# Side-chain replacements in an antibody Fv directed at a Bacteroidota sorting domain

The surface covered by the binder was a stretch of strands and adjoining loops, mixing hydrophobic, aromatic and charged side chains. It belonged to a secretion system C-terminal sorting domain-containing protein from Bacteroidota, of which the sequence used may represent a single domain. All structures and effects described here came from computation rather than experiment.

Target sequence: MELKNTSTLTIHLEYIPESENALFDICDFNGRVLKTGEINISGITEIEVGEIPAGSYMIYILDGTLIERRRITI

Starting Fv: VH: EVQLVESGGGLVQPGGSLRLSCAASGYTFSDYDTHWVRQAPGKGLEWIGGIYLDDGLTIFSPKFKGRFTISADTSKNTAYLQMNSLRAEDTAVYYCARRNDRGIIDYWGQGTLVTVSS VL: DIQMTQSPSSLSASVGDRVTITCRASSSSFLYMVHWYQQKPGKAPKLLIYSATNLQSGVPSRFSGSRSGTDFTLTISSLQPEDFATYYCQQGYNILTFGQGTKVEIK

Predicted structure:
């Protein structure tokens, strides 16, 4: 019996939220939202991105009324 | 007082090129996004694209990718729209607009007319 | 594909009428919240309502916005002569999309 190697591609988002319910969206440049999640109150959010094709993307962070954007490479 | 002033519009022949300028004043230009929106005579608003001035990233409507480019010169507080291979259907008023830190377009210029005709 | 469906395309109304304009957004994600703009002939658009319900500074209180799921509504509670204009909804943060516009005409 042969075990398959699996790997999880994970990125670390460093953002210290000012609200308790901050969110992120990972978007492509055609306007599609590929992944949504919550920002960890600790300031470090680990995001599993293995299902997202390699390339450049944008992360948008909603924190209260603040929207912040960051470009990422996966 | 926030102001955006477009210039560089005019008459151009099909197949030609034109560069529009958007001169910004009354705010810290590099802290905001700048967007281009056009409106053909009697028609609705059509978003072309924008530039994030903190890192220079440009984003375009899929319709305009390839023929139009957006750039900026932060030392002159000016954004640019370079339009190539112009066609009659590109005849429109071209607006530049500022997008604030909440992602909302809150100020518009008054527009510059581009006419593409023989 | 991100789509905006704005209706009606035009309407006729009298001063004092209540006017309602609707947009349907393609998503309820925060990035696809709807904003509303007014445009008078020969002028640039002007922001009225941002993030579905928030009145922009300097905009009269007869303007209001509401949301139900992916349906967004602009309401003018008592139409004034200066409100005859074309109204646009807009969604998106990454890729921006305007609705087709609603022309409000005097009856």

Binder residues are labelled heavy or light and numbered sequentially along each chain, not by an antibody scheme. The starting design could not be placed reliably on the target. Each trial was made from, and compared with, the best design up to that point, called the current lead.

## Trial 1: light p.Leu31His

Per the model, light p.Leu31His probably boosted affinity for the target. Whereas the leucine design had lacked a dependable binding mode, this CDR-L1 histidine lay against target Leu23, Asp25, Thr36 and Leu62 and hydrogen-bonded to Asp25. An imidazole ring offers both a flat face and polar nitrogens, which plausibly suited this mixed patch. The variant became the current lead.

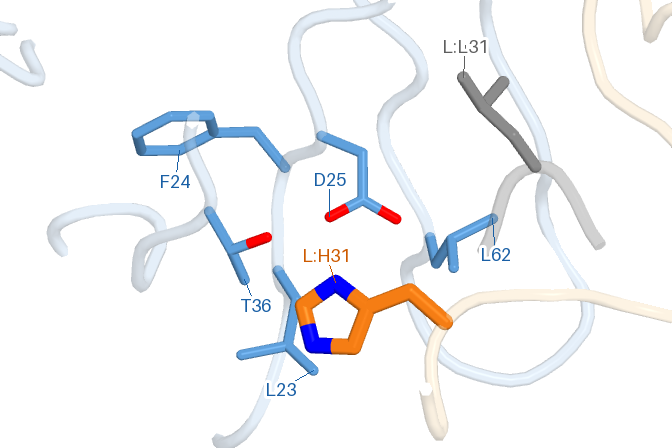
Light p.Leu31His near target Leu23, Asp25, Thr36 and Leu62, with the old side chain in gray, the new in orange and target residues in blue. In every panel, a dashed line is a polar contact in that particular model; the discussion ignores those that don't recur across predictions.

## Trial 2: heavy p.Arg99Gly

Following heavy p.Arg99Gly, the complex was predicted to be less stable. The CDR-H3 arginine had sat close to the like charge of target Arg69. Glycine made no persistent contact, although heavy Asp101 now reached target Ile67. Removing a repulsion might have been expected to help, so the contacts did not explain the result. Arginine was retained.

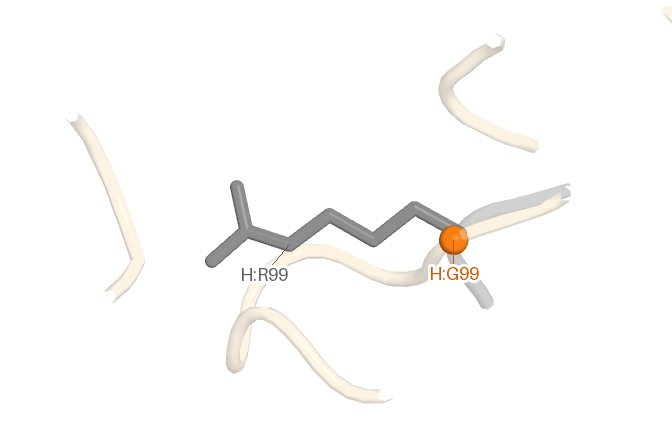
Heavy p.Arg99Gly, with no target residue close enough to be drawn.

## Trial 3: light p.Asn94Phe

The computed binding call for light p.Asn94Phe was a loss. In CDR-L3, the asparagine had rested against target Phe29 and hydrogen-bonded to target Tyr60 and the backbone of Asp28. With phenylalanine, the Fv had no reliable placement. A bulky ring unable to make those bonds was presumably a poor fit, and it was discarded.

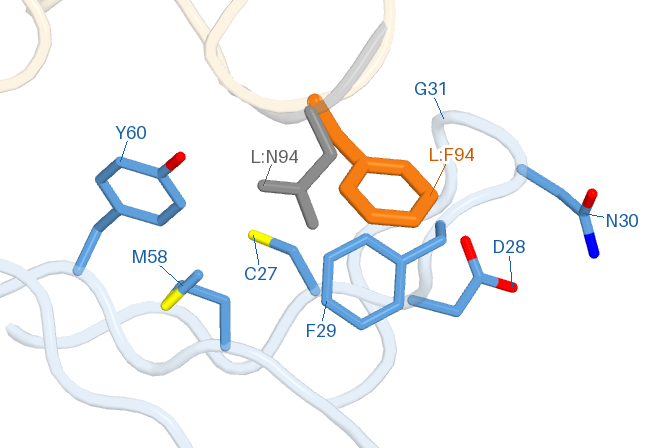
Light p.Asn94Phe near target Asp28, Phe29, Met58 and Tyr60.

## Trial 4: heavy p.Tyr52Ala

The model indicated that heavy p.Tyr52Ala probably lowered affinity. The CDR-H2 tyrosine had covered target Phe29 and Met58, whereas alanine only grazed target Arg69. A new hydrogen bond from heavy Lys65 to target Asn30 apparently did not make up for the missing ring. The current lead was unchanged.

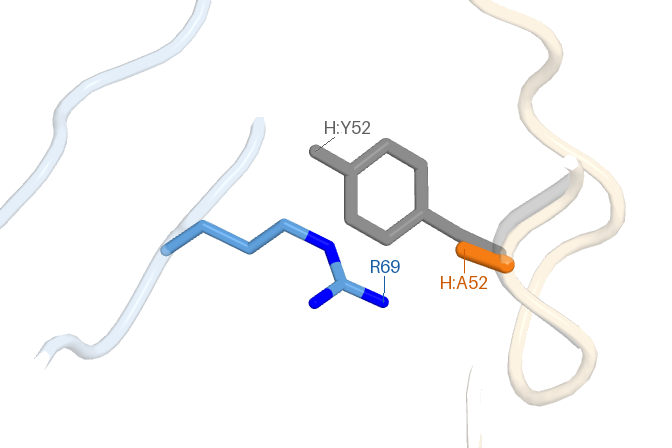
Heavy p.Tyr52Ala beside target Arg69.

## Trial 5: light p.Asn94Leu

With light p.Asn94Leu, the modelled complex was less stable. The asparagine's hydrogen bonds to target Asp28 and Tyr60 gave way to an uncertain binding mode. Because leucine is close to asparagine in size, the result suggested that polarity mattered here as well as bulk. Asparagine stayed.

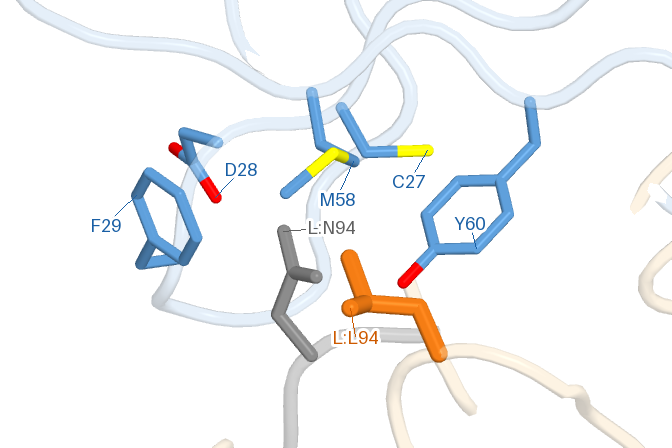
Light p.Asn94Leu near target Asp28, Phe29 and Tyr60.

## Trial 6: heavy p.Asn100Trp

The predicted binding call for heavy p.Asn100Trp was essentially no change. This CDR-H3 position exchanged a backbone hydrogen bond to target Arg69 for contact between the indole and target Thr65. The Fv shifted, separating heavy Ile59 from target Phe29, light His31 from target Asp25 and light Ile95 from target Asn30. Gains and losses may have cancelled, and the replacement was not adopted.

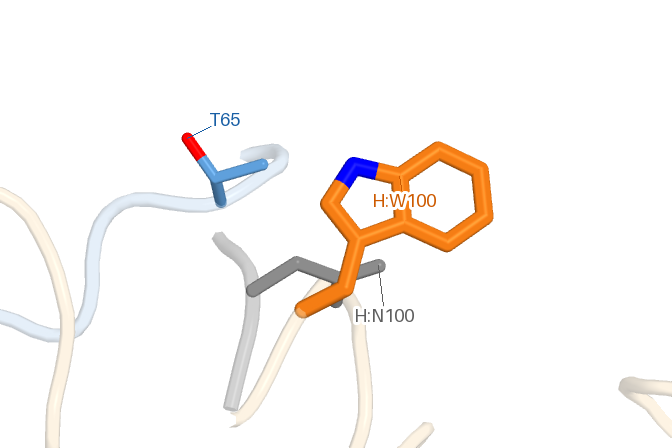
Heavy p.Asn100Trp beside target Thr65.

## Trial 7: light p.Ile95Val

According to the model, light p.Ile95Val probably raised affinity. The CDR-L3 isoleucine had touched target Phe29, Asn30 and Gly31. Valine kept Asn30 and Gly31 but relinquished Phe29, while light Ser29 gained contact with target Val33. The shorter branched side chain may have let the light chain settle more comfortably against this loop. This design became the current lead.

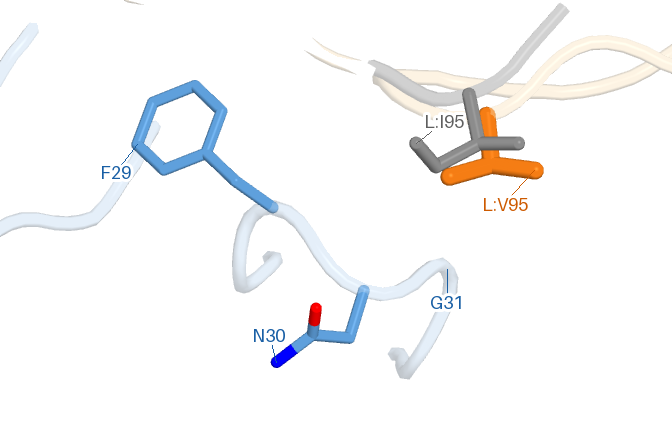
Light p.Ile95Val against target Phe29, Asn30 and Gly31.

## Trial 8: light p.Asn94Arg

After light p.Asn94Arg, the complex was computed to be less stable. In place of the asparagine's bonds to target Asp28 and Tyr60, arginine lay along target Cys27, Gly31, Val33 and Tyr60 and bonded to the Gly31 backbone. The Fv moved: heavy Asp54 and Asp55 paired with target Arg69, heavy Asp33 lost that partner, and heavy Tyr52 left target Phe29. The long side chain seemed to fit only by displacing the binder, and it was rejected.

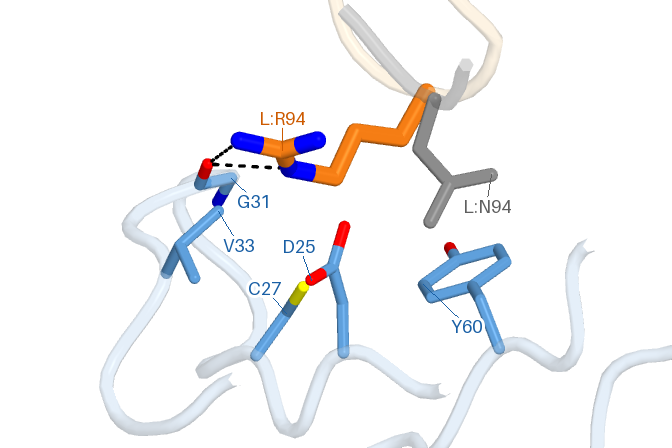
Light p.Asn94Arg among target Cys27, Gly31, Val33 and Tyr60.

## Trial 9: light p.Asn94Ile

For light p.Asn94Ile, the modelled binding call was a loss. Isoleucine leaned on target Met58 and Tyr60 but made neither of the asparagine's hydrogen bonds. Heavy Arg102, light Ser29 and light Met33 also lost their respective contacts with target Ile67, Val33 and Tyr60. Hydrophobic contact again appeared a poor substitute for a small polar group, and the current lead stood.

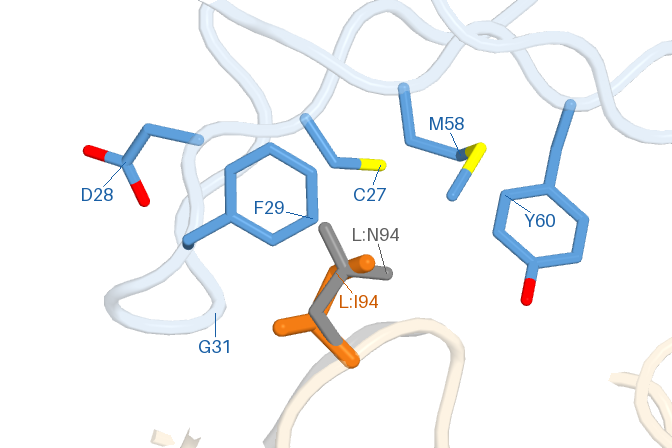
Light p.Asn94Ile near target Phe29, Met58 and Tyr60.

## Trial 10: light p.Ser51Lys

Per the model, light p.Ser51Lys probably lowered affinity sharply. The CDR-L2 serine had only brushed target Ile67, whereas lysine hydrogen-bonded to the backbone of target Gly64 and Thr65. Across the interface, heavy Tyr52 left target Phe29 for Tyr60 and Arg69, heavy Asp54 switched from target Arg71 to Arg69, and heavy Arg99 lost a hydrogen bond to target Tyr60. The new peripheral bonds may have come at the expense of the central fit. Serine was kept.

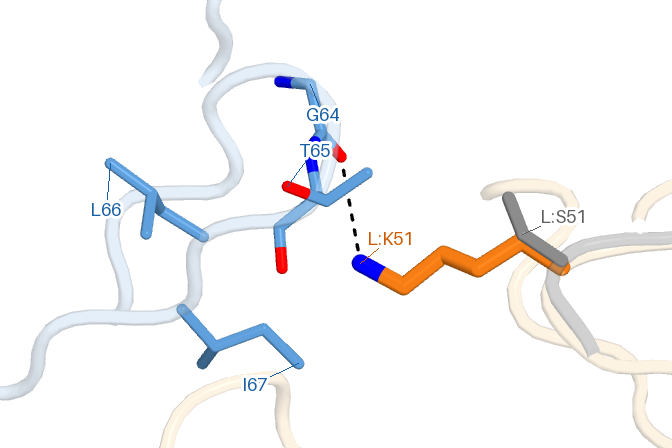
Light p.Ser51Lys near target Gly64, Thr65 and Ile67.

## Trial 11: light p.His31Ile

Following light p.His31Ile, the predicted complex was less stable. Histidine had touched target Leu23 and Thr36 and hydrogen-bonded to Asp25; isoleucine instead lay against target Asp25, Cys27 and Tyr60. Light Ser29 took over bonding to Asp25, but light Met33 parted from target Tyr60 and heavy Tyr52 from target Phe29. Together with the original leucine, this suggested that an aliphatic residue served less well than the polar ring, which was retained.

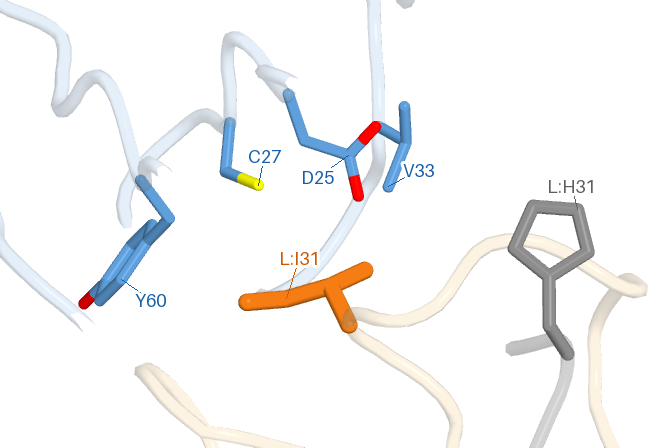
Light p.His31Ile near target Asp25, Cys27 and Tyr60.

## Trial 12: heavy p.Asp55Glu and heavy p.Asp101Thr

The computed call for heavy p.Asp55Glu with heavy p.Asp101Thr was a loss of binding. In CDR-H2, the aspartate's salt bridge to target Arg71 dwindled to a marginal contact with glutamate, and heavy Asp54 also lost Arg71. In CDR-H3, a faint contact with target Arg69 became an equally faint one with Ile67. Weaker charge pairing was a plausible cause, but the replacements were not tested separately. Neither was carried forward.

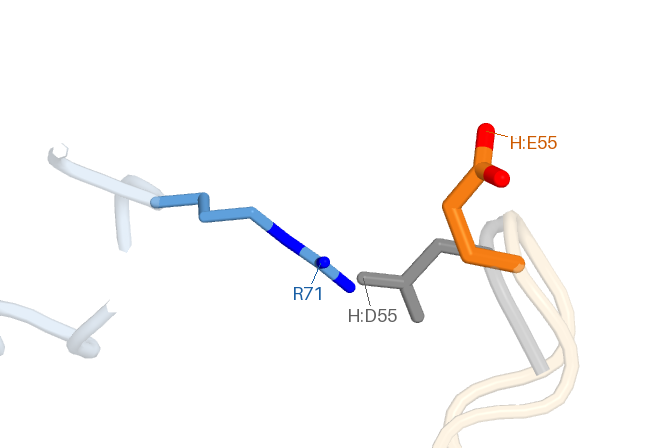
Heavy p.Asp55Glu beside target Arg71.

## Trial 13: light p.Asn94Asp

In the model, light p.Asn94Asp probably left affinity about the same. Aspartate preserved the contact with target Phe29 and the hydrogen bond to Tyr60, though not the bond to the Asp28 backbone, and light Met33 lost contact with target Tyr60. Its tolerance suggested that compact shape and hydrogen bonding to Tyr60 were what this position chiefly required. The current lead kept asparagine.

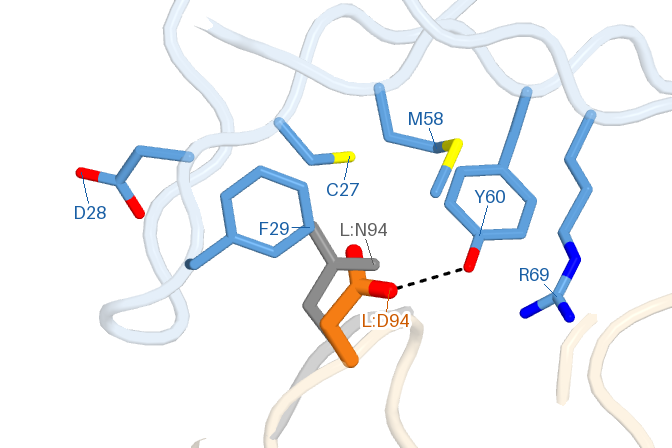
Light p.Asn94Asp near target Asp28, Phe29 and Tyr60.

## Trial 14: heavy p.Tyr52Asp and light p.Tyr93Asp

With heavy p.Tyr52Asp and light p.Tyr93Asp together, the complex was predicted to be far less stable. Heavy Tyr52 had covered target Phe29 and Met58. Light Tyr93, in CDR-L3, had spanned target Asp25, Cys27, Val33 and Tyr60, hydrogen-bonding to Asp25 and, through its backbone, to Tyr60. No trustworthy placement remained. Lost aromatic surface and a new negative charge near target Asp25 could both have contributed, but neither replacement could be singled out. Both were dropped.

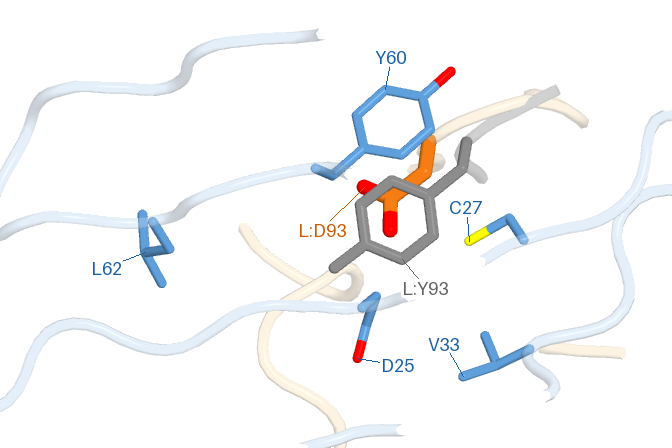
Light p.Tyr93Asp near target Asp25, Cys27, Val33, Tyr60 and Leu62.

## Trial 15: heavy p.Tyr52Trp

The predicted binding call for heavy p.Tyr52Trp was a loss. Tryptophan rested on target Arg69 instead of Phe29 and Met58. Heavy Lys65 gained a bond to target Asn30, but heavy Arg99 and light Met33 both lost their interactions with target Tyr60. The fused rings may have been too large for the space beside target Met58, and the replacement was set aside.

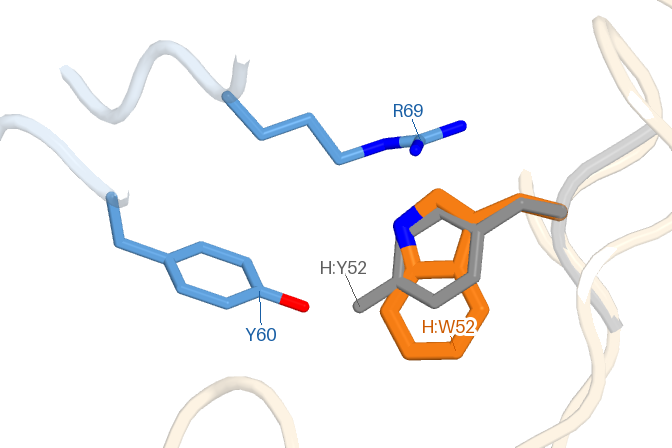
Heavy p.Tyr52Trp near target Tyr60 and Arg69.

## Trial 16: light p.Asn94Lys

By the model's account, light p.Asn94Lys probably reduced affinity greatly. Where asparagine had linked target Asp28, Phe29 and Tyr60, lysine left the Fv without a credible binding mode. As with arginine, a long cationic side chain appeared ill suited to this site. The current lead was unchanged.

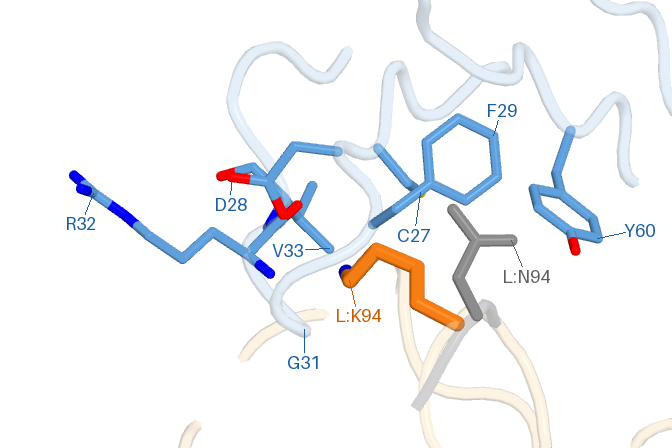
Light p.Asn94Lys near target Asp28, Phe29, Gly31 and Tyr60.

## Trial 17: heavy p.Tyr52Phe and heavy p.Gly103Leu

Following heavy p.Tyr52Phe and heavy p.Gly103Leu, the modelled complex was far more stable. Phenylalanine kept the contact with target Met58 and exchanged Phe29 for Arg69. In CDR-H3, where glycine had scarcely reached target Arg69, leucine nestled against target Tyr60 and Ile67. Heavy Asp54 moved its salt bridge from target Arg71 to Arg69, and heavy Leu57 met Arg71. Hydrogen bonds from heavy Arg99 to target Tyr60 and from heavy Asn100 to target Arg69 disappeared. Better hydrophobic burial probably outweighed them, although the credit could not be divided between the replacements. Both were carried forward.

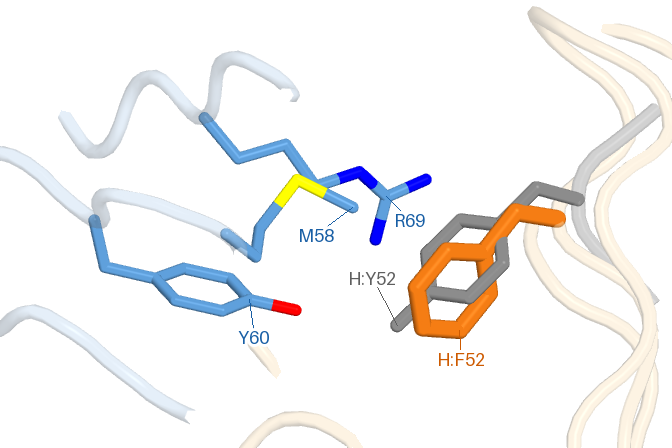
Heavy p.Tyr52Phe near target Met58, Tyr60 and Arg69.

## The resulting design

The best design overall combined light p.Leu31His and p.Ile95Val with heavy p.Tyr52Phe and p.Gly103Leu. Its predicted binding was far better than that of the starting Fv, and its interface was modelled with confidence.

Final Fv: VH: EVQLVESGGGLVQPGGSLRLSCAASGYTFSDYDTHWVRQAPGKGLEWIGGIFLDDGLTIFSPKFKGRFTISADTSKNTAYLQMNSLRAEDTAVYYCARRNDRLIIDYWGQGTLVTVSS VL: DIQMTQSPSSLSASVGDRVTITCRASSSSFHYMVHWYQQKPGKAPKLLIYSATNLQSGVPSRFSGSRSGTDFTLTISSLQPEDFATYYCQQGYNVLTFGQGTKVEIK

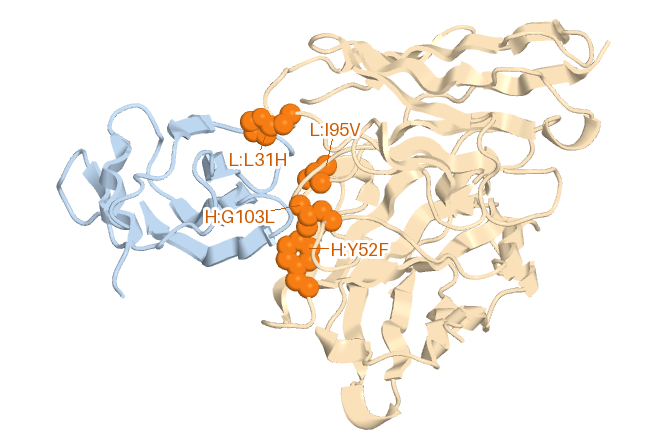
The whole final complex, with the target in pale blue, the binder in pale orange and side chains that differ from the start as orange spheres.

## What the predictions favored on this target

The predictions favored an interface built around target Tyr60, approached by both chains. Light Tyr93 supplied a broad ring across target Cys27, Val33, Tyr60 and Leu62, with a hydrogen bond to Asp25. Light position 94 called for a small polar residue, asparagine or aspartate, able to bond to target Tyr60. Valine was preferred to isoleucine at light 95, beside target Asn30 and Gly31. Histidine outperformed aliphatic residues at light 31, although in the final model it touched only target Leu62.

On the heavy chain, the favored pairing was phenylalanine at 52, against target Met58 and Arg69, with leucine at 103, against target Tyr60 and Ile67. Heavy Leu57 and Ile59 covered target Phe29, while heavy Asp33 and Asp54 countered the charge of target Arg69.

The predictions argued against hydrophobic or long basic side chains at light 94, lysine at light 51, alanine or tryptophan at heavy 52, and aspartates in place of heavy Tyr52 and light Tyr93 together. They also disfavored reducing heavy Arg99 to glycine, despite its apparently awkward position near target Arg69.